Interviewer: The target is Coil containing protein, from Caudoviricetes: MSKWFATISCGNGMTKWELIEEPDYDSAEKWAREDCIDFASSYGYYQDLDHFGDYDQLYREDSWCDGEEDYMDIAELDYFVVEYDPEEHDGYL

The starting antibody Fv, numbered sequentially along its heavy (H:) and light (L:) chains, is: VH: QVQLVQSGAEVKKPGSSVKVSCKASGGTIRRHYVSWVRQAPGQGLEWMGGIFPIYGTINYAQKFQGRVTITADESTSTAYMELSSLRSEDTAVYYCARSRRGSIITQEMVVWGQGTMVTVSS VL: QSVLTQPPSVSGAPGQRVTISCTGGNSNIKAINIFHWYQQLPGAAPKLLIYGNRRRASGVPDRFSGSQSGTSASLAITGLQADDEADYYCQSRQLLTGLSFFGGGTQLTVL

Backbone model:
């Protein structure tokens, strides 16, 4: 197990930081991506791969307007993961 | 489908100022980080600064601090970059670029304007 | 000031794998750095390839990949094609300061 530092945003300006324990980068990145989707859902943003076909786009459920995407509240996933360094990262945790 | 359309080429004298506009068409700038990047002929990319209008965040590269002013007009979806006290070394193509929506953390440059050539000559 | 070093040029034959390094200096060690990669074809504006260290931009084929370790990043291109001949730039965005820096650029030649 290694420690990772993740920065996660829900696309509406809310940001959080997480300390992750995962065996490698790919596992930590997958965790962070799933947590980013979950974090966005707490603000009402959900994936709709059938309509957008972009894994990184989310929409606010109460703003759905068929054929009028310009009026919908759409957010994109915003996260990254790096190896944990307590000297740089503990100030955010 | 969003496009960033920049103002036309300019020829300036040393000591003057230039203000380049960057208008979003088919989209907006309010929830996006708008970056300014220049490229002198035959040279690499150089980040100048950027603005995130909804949050009022403005960043300037240290090299340009004091000479560059970056602003946005959300009602027209237009960002502006003004560079003062121009020198011949400021001759470059000036680009604007827009991030993904809500990109507070990464602020990557997804959509680029066509570039504005600014020539500074005596 | 650019604190990111890229090799001035790299080359490879069609179908091969190449990597382009982006090496940060000492001033990058104590900042959280987020790496992006751009492709610039002659006479064109740059195009985003990789953002957030390893995430591919929309429409970018999976033969382009990014990696990051500490203050350094790397772009890998597999299945090299003639159309990959371009200039490639890394960018580091520093989370704490809000500042960004470009590497000096790498000219990729496909032989």
């Amino acid at each position: 197990m290694s420690k990772w530092f993740a920065t996660i945003s829900c696309g509406n300006g809310m940001t959080k930081w997480e300390l992750i324990e995962e065996p490698d980068y790919d596992s930590a990145e997958k965790w962070a991506r799933e947590d980013c989707i979950d974090f966005a859902s707490s603000y009402g943003y959900y994936q709709d791969l059938d309509h957008f076909g972009d894994y990184d786009q989310l929409y606010r459920e109460d703003s759905w307007c068929d054929g009028e995407e310009d009026y919908m509240d759409i957010a994109e996933l915003d996260y990254f993961v790096v190896e944990y360094d307590p000297e740089e990262h503990d100030g955010y945790l | 489908q969003v496009q960033l359309v920049q103002s036309g080429a300019e020829v300036k004298k040393p000591g003057s100022s230039v203000k380049v506009s960057c208008k979003a068409s088919g989209g907006t700038i309010r929830r996006h980080y708008v970056s300014w990047v220049r490229q002198a002929p035959g040279q690499g990319l150089e980040w100048m600064g950027g603005i995130f209008p909804i949050y009022g965040t403005i960043n300037y590269a240290q090299k340009f601090q004091g000479r560059v002013t970056i602003t946005a007009d959300e009602s027209t979806s237009t960002a502006y970059m003004e560079l003062s006290s121009l020198r011949s070394e400021d001759t470059a193509v000036y680009y604007c670029a827009r991030s993904r929506r809500g990109s507070i953390i990464t602020q990557e440059m997804v959509v680029w304007g066509q570039g504005t050539m600014v020539t500074v000559s005596s | 000031q650019s604190v990111l070093t890229q090799p001035p040029s790299v080359s490879g034959a069609p179908g091969q794998r190449v990597t382009i390094s982006c090496t940060g200096g000492n001033s990058n060690i104590k900042a959280i750095n987020i790496f992006h990669w751009y492709q610039q074809l002659p006479g064109a504006a740059p195009k985003l390839l990789i953002y957030g260290n390893r995430r591919r931009a929309s429409g970018v084929p999976d033969r382009f990949s990014g990696s990051q370790s500490g203050t350094s990043a790397s772009l890998a291109i597999t299945g090299l094609q003639a159309d990959d001949e371009a200039d490639y730039y890394c960018q580091s965005r520093q989370l704490l300061t809000g500042l960004s820096f470009f590497g000096g650029g790498t000219q990729l030649t496909v032989l």

Designer: Every structure and binding outcome here is a computed prediction, with no experiment behind it.

Interviewer: The first candidate is H:Ile105Ala/L:Ile32Met, in CDR-H3 and CDR-L1. What do those isoleucines touch, and what happens to binding?

Designer: The starting design, our parent, has no reliable placement on the target, so I can't assign contacts. Binding probably deteriorates. The candidate is also unplaced, leaving the cause open.

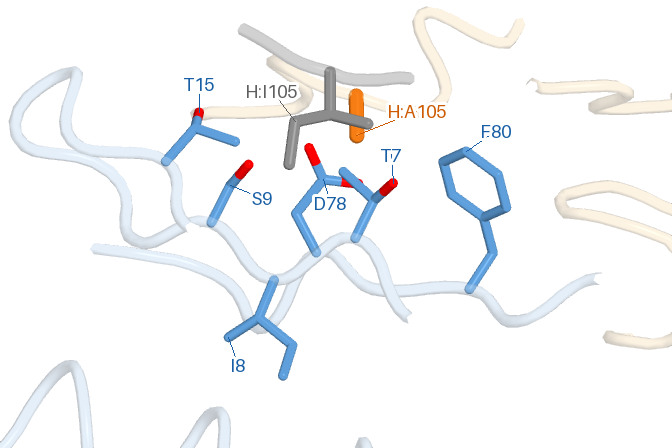
H:Ile105Ala near the target's Thr7, Ile8 and Asp78, with the old side chain gray, the new one orange and target residues blue. The close-ups each come from a single predicted structure, whose polar contacts are dashed; only those that persist from model to model count as bonds in the text.

Interviewer: Does H:Arg100His/L:Arg54Trp, in CDR-H3 and CDR-L2, give better affinity than the parent?

Designer: No, poorer predicted affinity. Giving up two positive charges might hurt against such an acidic target, though I have no dependable contacts to check.

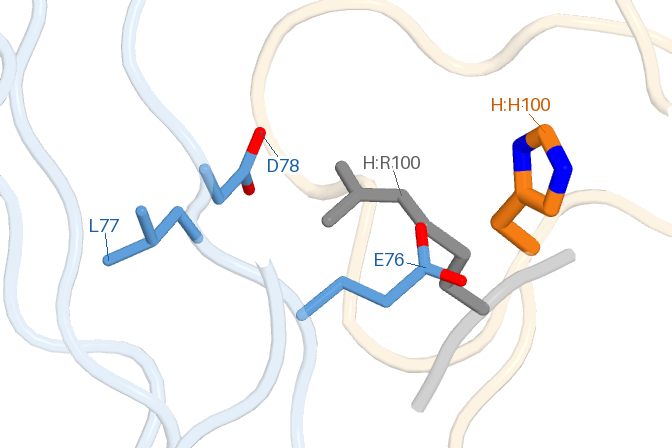
H:Arg100His with the target's Glu76, Leu77 and Asp78.

Interviewer: With H:Ser103Gly/L:Ala31Val, in CDR-H3 and CDR-L1, would the binder hold on more firmly?

Designer: No, less firmly, the prediction says. One loop loses a hydroxyl and the other gains bulk, but without a credible pose I can't blame either.

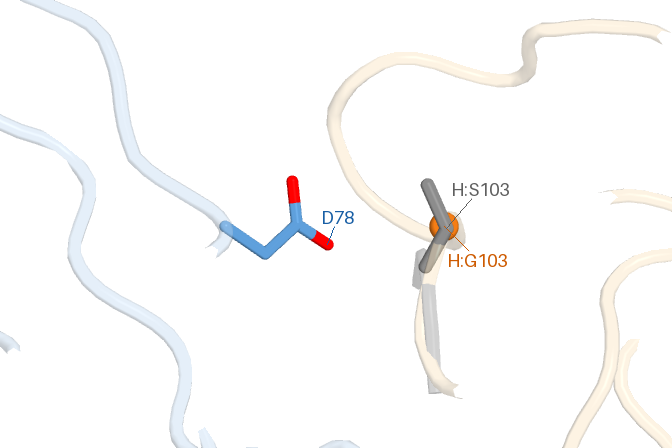
H:Ser103Gly with the target's Asp78.

Interviewer: What happens with L:Ile29Phe/L:Tyr51Arg, in CDR-L1 and the framework?

Designer: Binding probably weakens, and the pose stays uncertain. Adding a positive charge just anywhere doesn't seem to be enough.

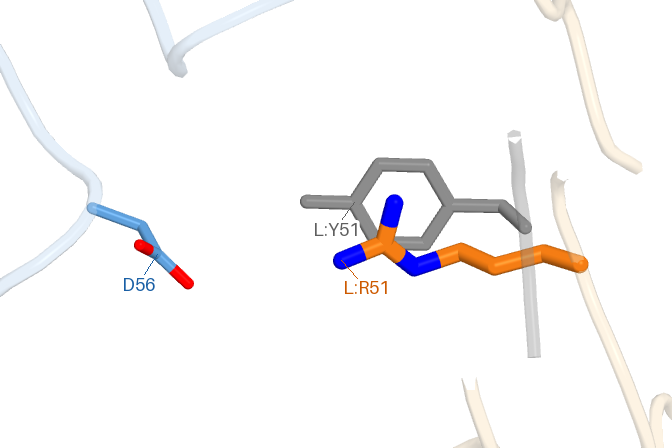
L:Tyr51Arg with the target's Asp56.

Interviewer: Does L:Arg54Lys/L:Arg55Glu, changing neighbors in CDR-L2, improve affinity?

Designer: No, computed affinity is poorer. Position 55 switches from positive to negative, which an acidic target could repel, but that is inference without a settled pose.

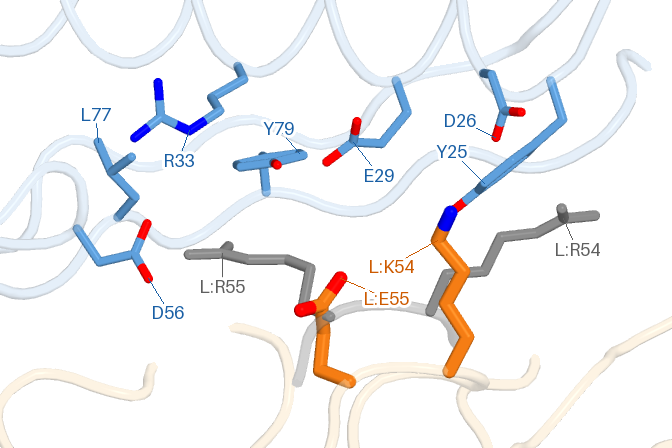
L:Arg54Lys/L:Arg55Glu with target residues including Tyr25, Glu29 and Tyr79.

Interviewer: Would H:Ile105Gly/L:Ala31Pro give a firmer hold?

Designer: No, a looser one is predicted. Glycine frees the CDR-H3 backbone and proline restricts CDR-L1, but there is no trustworthy interface to explain the result.

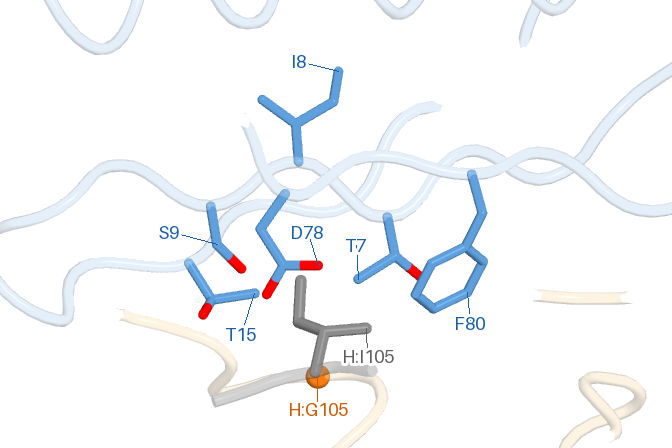
H:Ile105Gly with target residues including Thr7, Asp78 and Phe80.

Interviewer: What happens when H:Tyr55Phe/L:Ala31Val removes a hydroxyl from CDR-H2 and enlarges a CDR-L1 side chain?

Designer: Binding probably stays level. The pose remains unresolved, so this says little about either position, and the parent stays.

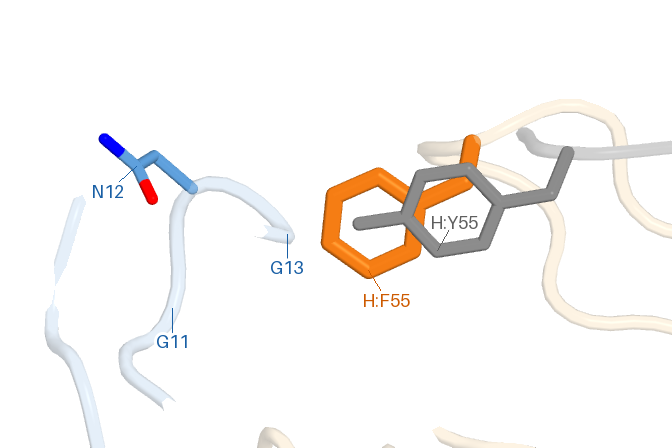
H:Tyr55Phe with the target's Gly11, Asn12 and Gly13.

Interviewer: Does H:Ile104Ser/H:Gln107Lys, making CDR-H3 more polar and positive, raise affinity?

Designer: No, predicted affinity is about equal. There is still no clear docking position, and neither substitution is kept.

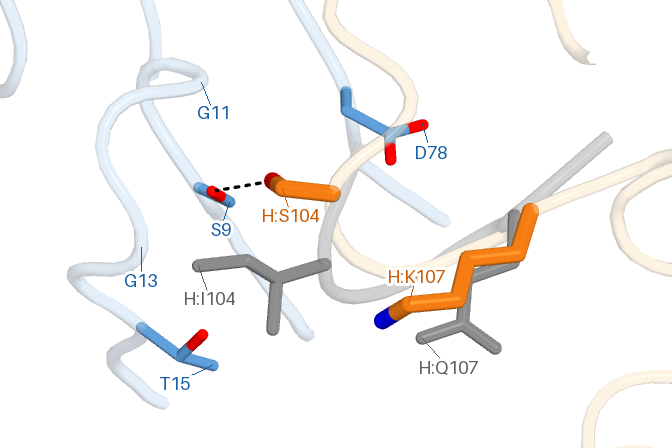
H:Ile104Ser/H:Gln107Lys with target residues including Ser9, Thr15 and Asp78.

Interviewer: Would H:Thr106Arg/L:Ile32His, in CDR-H3 and CDR-L1, hold the target more firmly?

Designer: No, less firmly in the model. Both replace a branched side chain with a more polar one, but I have no reliable contacts to say why that fares worse.

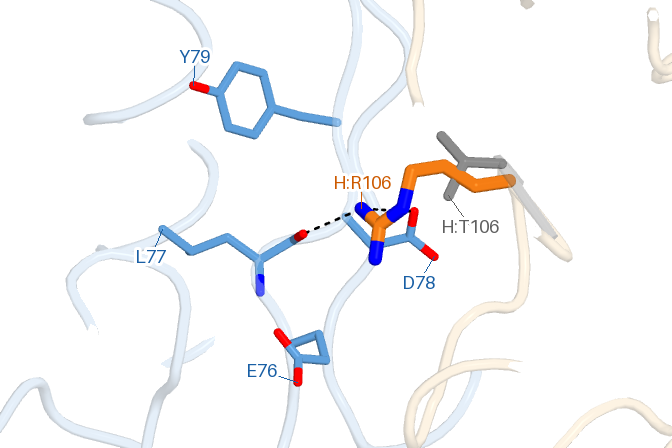
H:Thr106Arg with the target's Glu76, Leu77, Asp78 and Tyr79.

Interviewer: What happens with L:Gly52Met/L:Arg54Trp, putting two bulky hydrophobic residues into CDR-L2?

Designer: Binding probably declines. The placement remains doubtful, so I can't separate crowding from lost charge. The starting design is still the parent.

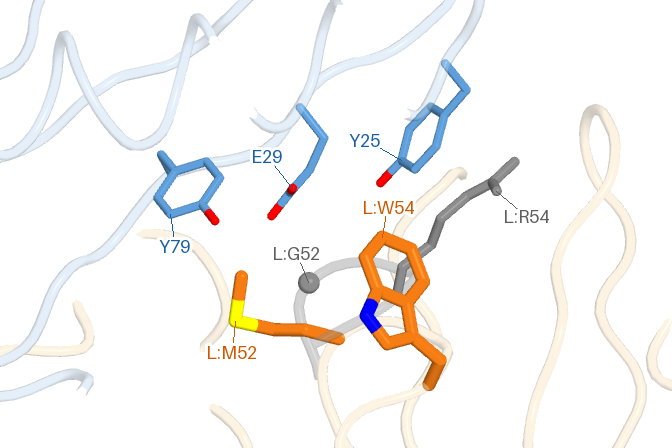
L:Gly52Met/L:Arg54Trp with the target's Tyr25, Glu29 and Tyr79.

Interviewer: Does H:Gly102Lys/L:Leu96Met, in CDR-H3 and CDR-L3, give better affinity?

Designer: Yes, far better predicted affinity, and now a well-defined pose. H:Lys102 forms a salt bridge with the target's Asp70, hydrogen-bonds to its Tyr45 and Gly11 backbone, and rests against its Gly11 and Met72. L:Met96 lies against the target's Tyr92.

Lysine offers a long hydrocarbon stem for packing and a charged tip for polar partners, while glycine has no side chain. That suggests an anchor, though the two substitutions arrive together. This becomes the parent.

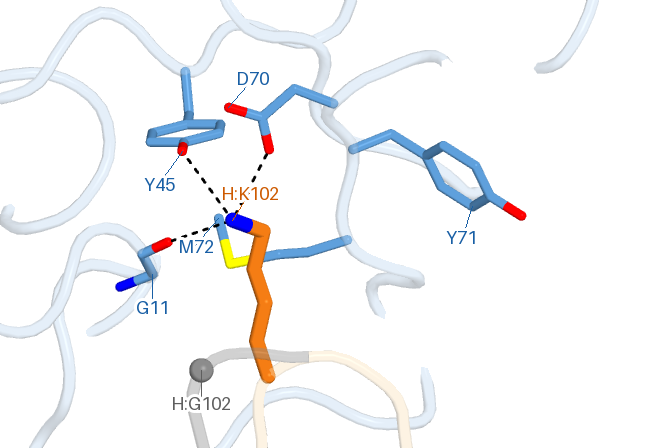
H:Gly102Lys with target residues including Gly11, Tyr45, Asp70 and Met72.

Interviewer: Next is H:Lys102Gly/L:Arg55Lys. You've just described that lysine's contacts. Would the hold be firmer?

Designer: The other residue, L:Arg55, hydrogen-bonds to the backbone of the target's Leu77 and Tyr79 and leans on Tyr79. With both replaced, the predicted hold is far weaker, and the pose is no longer reliable. L:Met96 is still present, so it can't secure the interface here. Losing H:Lys102 is a plausible cause, but L:Lys55 may contribute.

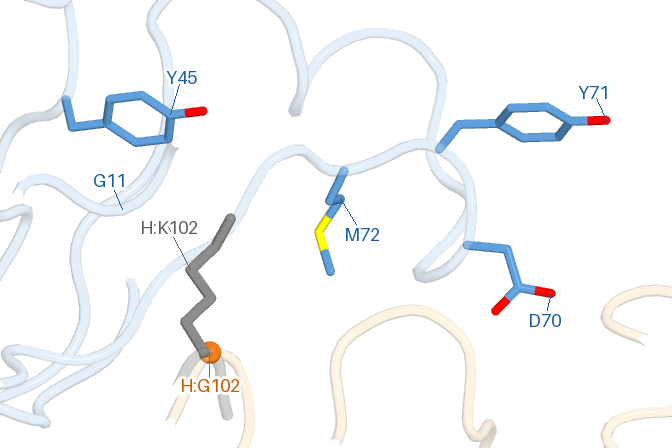
H:Lys102Gly with target residues including Gly11, Tyr45, Asp70 and Met72.

Interviewer: What do the parent's isoleucines touch in H:Ile105Ala/L:Ile34Met, and what happens to binding?

Designer: H:Ile105 covers the target's strand residues Thr7, Ile8, Ser9 and Thr15, plus Asp78, to which its backbone also hydrogen-bonds. L:Ile34, in CDR-L1, touches the target's Phe80.

Binding probably deteriorates. H:Ala105 keeps the backbone bond but otherwise meets only Phe80, which L:Met34 also touches. Alanine is probably too small to cover the strands, though the methionine could share the blame. Elsewhere, H:Arg31 trades its salt bridge from the target's Asp70 to Asp73, and H:Arg100 gains one to the target's Glu76. We keep the parent.

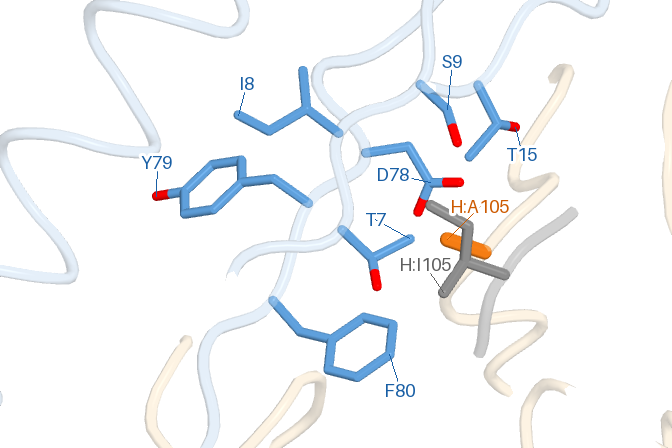
H:Ile105Ala with target residues including Thr7, Ile8, Ser9, Thr15 and Phe80.

Interviewer: Does H:Arg100Lys/L:Ala31Val improve on the parent's affinity?

Designer: In the parent, H:Arg100 forms a salt bridge with the target's Asp78, touches its Glu76 and hydrogen-bonds to the backbone of its Glu76 and Leu77. L:Ala31 only grazes the target's Glu88.

And yes, predicted affinity is better. H:Lys100 gives up those backbone bonds but keeps the salt bridge and nestles against Glu76 and Asp78. L:Val31 still just brushes Glu88. Meanwhile, the H:Thr106 backbone gains a hydrogen bond to the target's Asp78, L:Ile32 reaches its Trp17, and H:Arg31 pairs with its Asp66. The slimmer lysine tip may let CDR-H3 settle around Asp78, but I can't exclude help from the valine. Both carry forward.

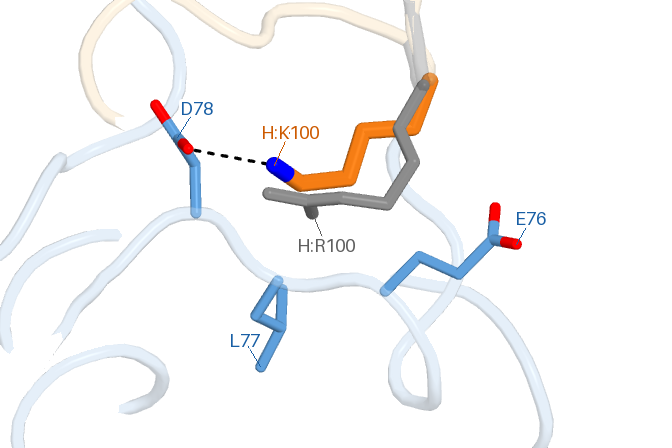
H:Arg100Lys with the target's Glu76, Leu77 and Asp78.

Interviewer: Would H:Lys102Gly/H:Ile105Phe hold on more firmly?

Designer: H:Lys102 still engages the target's Gly11, Tyr45, Asp70 and Met72, while H:Ile105 covers its strand patch, Asp78 and Phe80. Replacing them gives a far weaker predicted hold and no dependable pose. Phenylalanine may be too bulky, but both candidates that restore glycine at 102 lose the pose, which points toward the lysine. The parent stays.

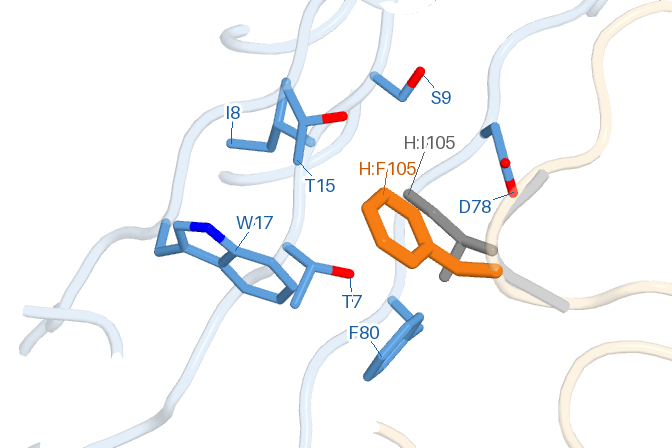
H:Ile105Phe with target residues including Thr7, Thr15, Trp17 and Phe80.

Interviewer: What happens with L:Arg54Pro/L:Met96Leu?

Designer: Beforehand, L:Arg54 rests on the target's Tyr25, and L:Met96 on its Trp17 and Tyr92. Binding probably improves. L:Pro54 keeps the Tyr25 contact, while L:Leu96 keeps only Tyr92. H:Ile105 now reaches the target's Tyr79 and L:Ile29 its Glu87, though H:Ile104 leaves its Ser9 and Thr15. H:Arg31 swaps the Asp66 salt bridge for a hydrogen bond to the target's Glu69 backbone.

Proline's ring suits an aromatic neighbor and may stiffen CDR-L2, but the contacts don't establish which substitution helps. They do show that the pose survives without methionine at 96. This is the new parent.

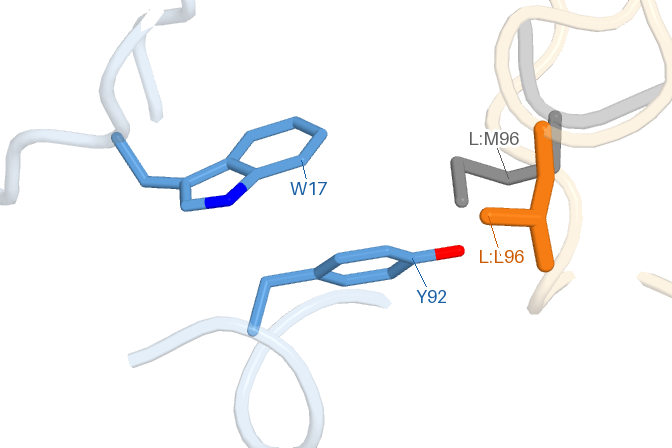
L:Met96Leu with the target's Trp17 and Tyr92.

Interviewer: Does L:Pro54Arg/L:Arg55Lys give better affinity?

Designer: L:Pro54 sits against the target's Tyr25, and L:Arg55 lies on its Tyr79 while bonding to the Leu77 and Tyr79 backbone. With the substitutions, computed affinity is poorer. L:Arg54 still touches Tyr25. L:Lys55 forms a salt bridge with the target's Glu29 and a hydrogen bond to Tyr79, but loses the backbone bonds and the packing. H:Ile105 also loses Tyr79.

Arginine's flat, branched tip can bridge backbone carbonyls in a way lysine's cannot easily match. That may explain the decline, as may losing the proline. The parent stands.

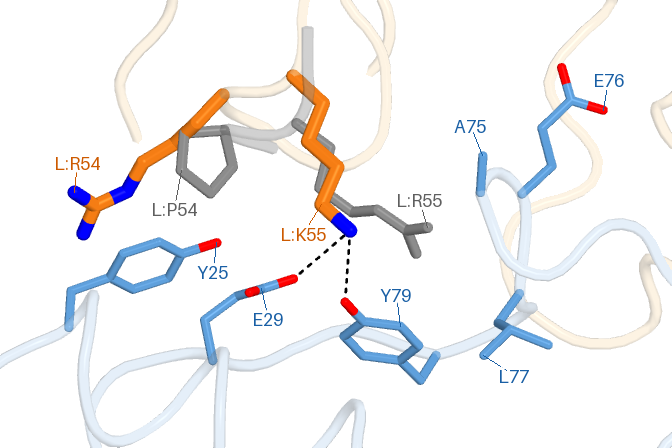
L:Pro54Arg/L:Arg55Lys with target residues including Tyr25, Glu29, Leu77 and Tyr79.

Interviewer: Which design comes out best overall?

Designer: The one carrying H:Arg100Lys/H:Gly102Lys/L:Ala31Val/L:Arg54Pro, predicted to bind far better than the start: VH: QVQLVQSGAEVKKPGSSVKVSCKASGGTIRRHYVSWVRQAPGQGLEWMGGIFPIYGTINYAQKFQGRVTITADESTSTAYMELSSLRSEDTAVYYCARSKRKSIITQEMVVWGQGTMVTVSS VL: QSVLTQPPSVSGAPGQRVTISCTGGNSNIKVINIFHWYQQLPGAAPKLLIYGNPRRASGVPDRFSGSQSGTSASLAITGLQADDEADYYCQSRQLLTGLSFFGGGTQLTVL

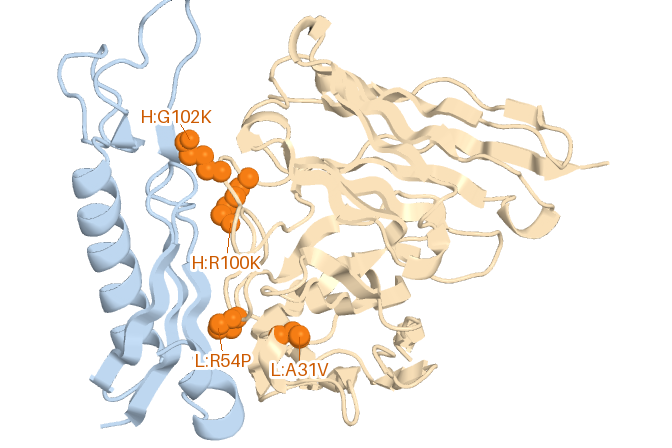
The whole final complex, with the target pale blue, the binder pale orange and side chains that differ from the start as orange spheres.

Interviewer: What does this target want from a binder?

Designer: The predictions favor positive side chains placed precisely against its acidic loops. H:Lys102 is the likeliest anchor, reaching the target's Asp70 between Gly11, Tyr45 and Met72. H:Lys100 pairs with the target's Asp78, which also bonds to the backbone of H:Ile104, H:Ile105 and H:Thr106. In CDR-H1, H:Arg30 and H:Arg31 pair with the target's Glu68, and H:Arg31 with Asp70 too.

They also favor medium-sized hydrophobic residues over its strands and aromatic rings: H:Ile105 on the target's Thr7 to Ser9 and Thr15, L:Ile32 and L:Ile34 on its Phe80, L:Leu95 on its Trp17, L:Leu96 on its Tyr92, and L:Pro54 on its Tyr25. Beside that proline, L:Arg55 supplies backbone hydrogen bonds.

They disfavor glycine at H:102, shrinking or enlarging H:Ile105, replacing L:Arg55, and adding charge indiscriminately. Since every substitution comes in a pair, each single-position preference remains an inference.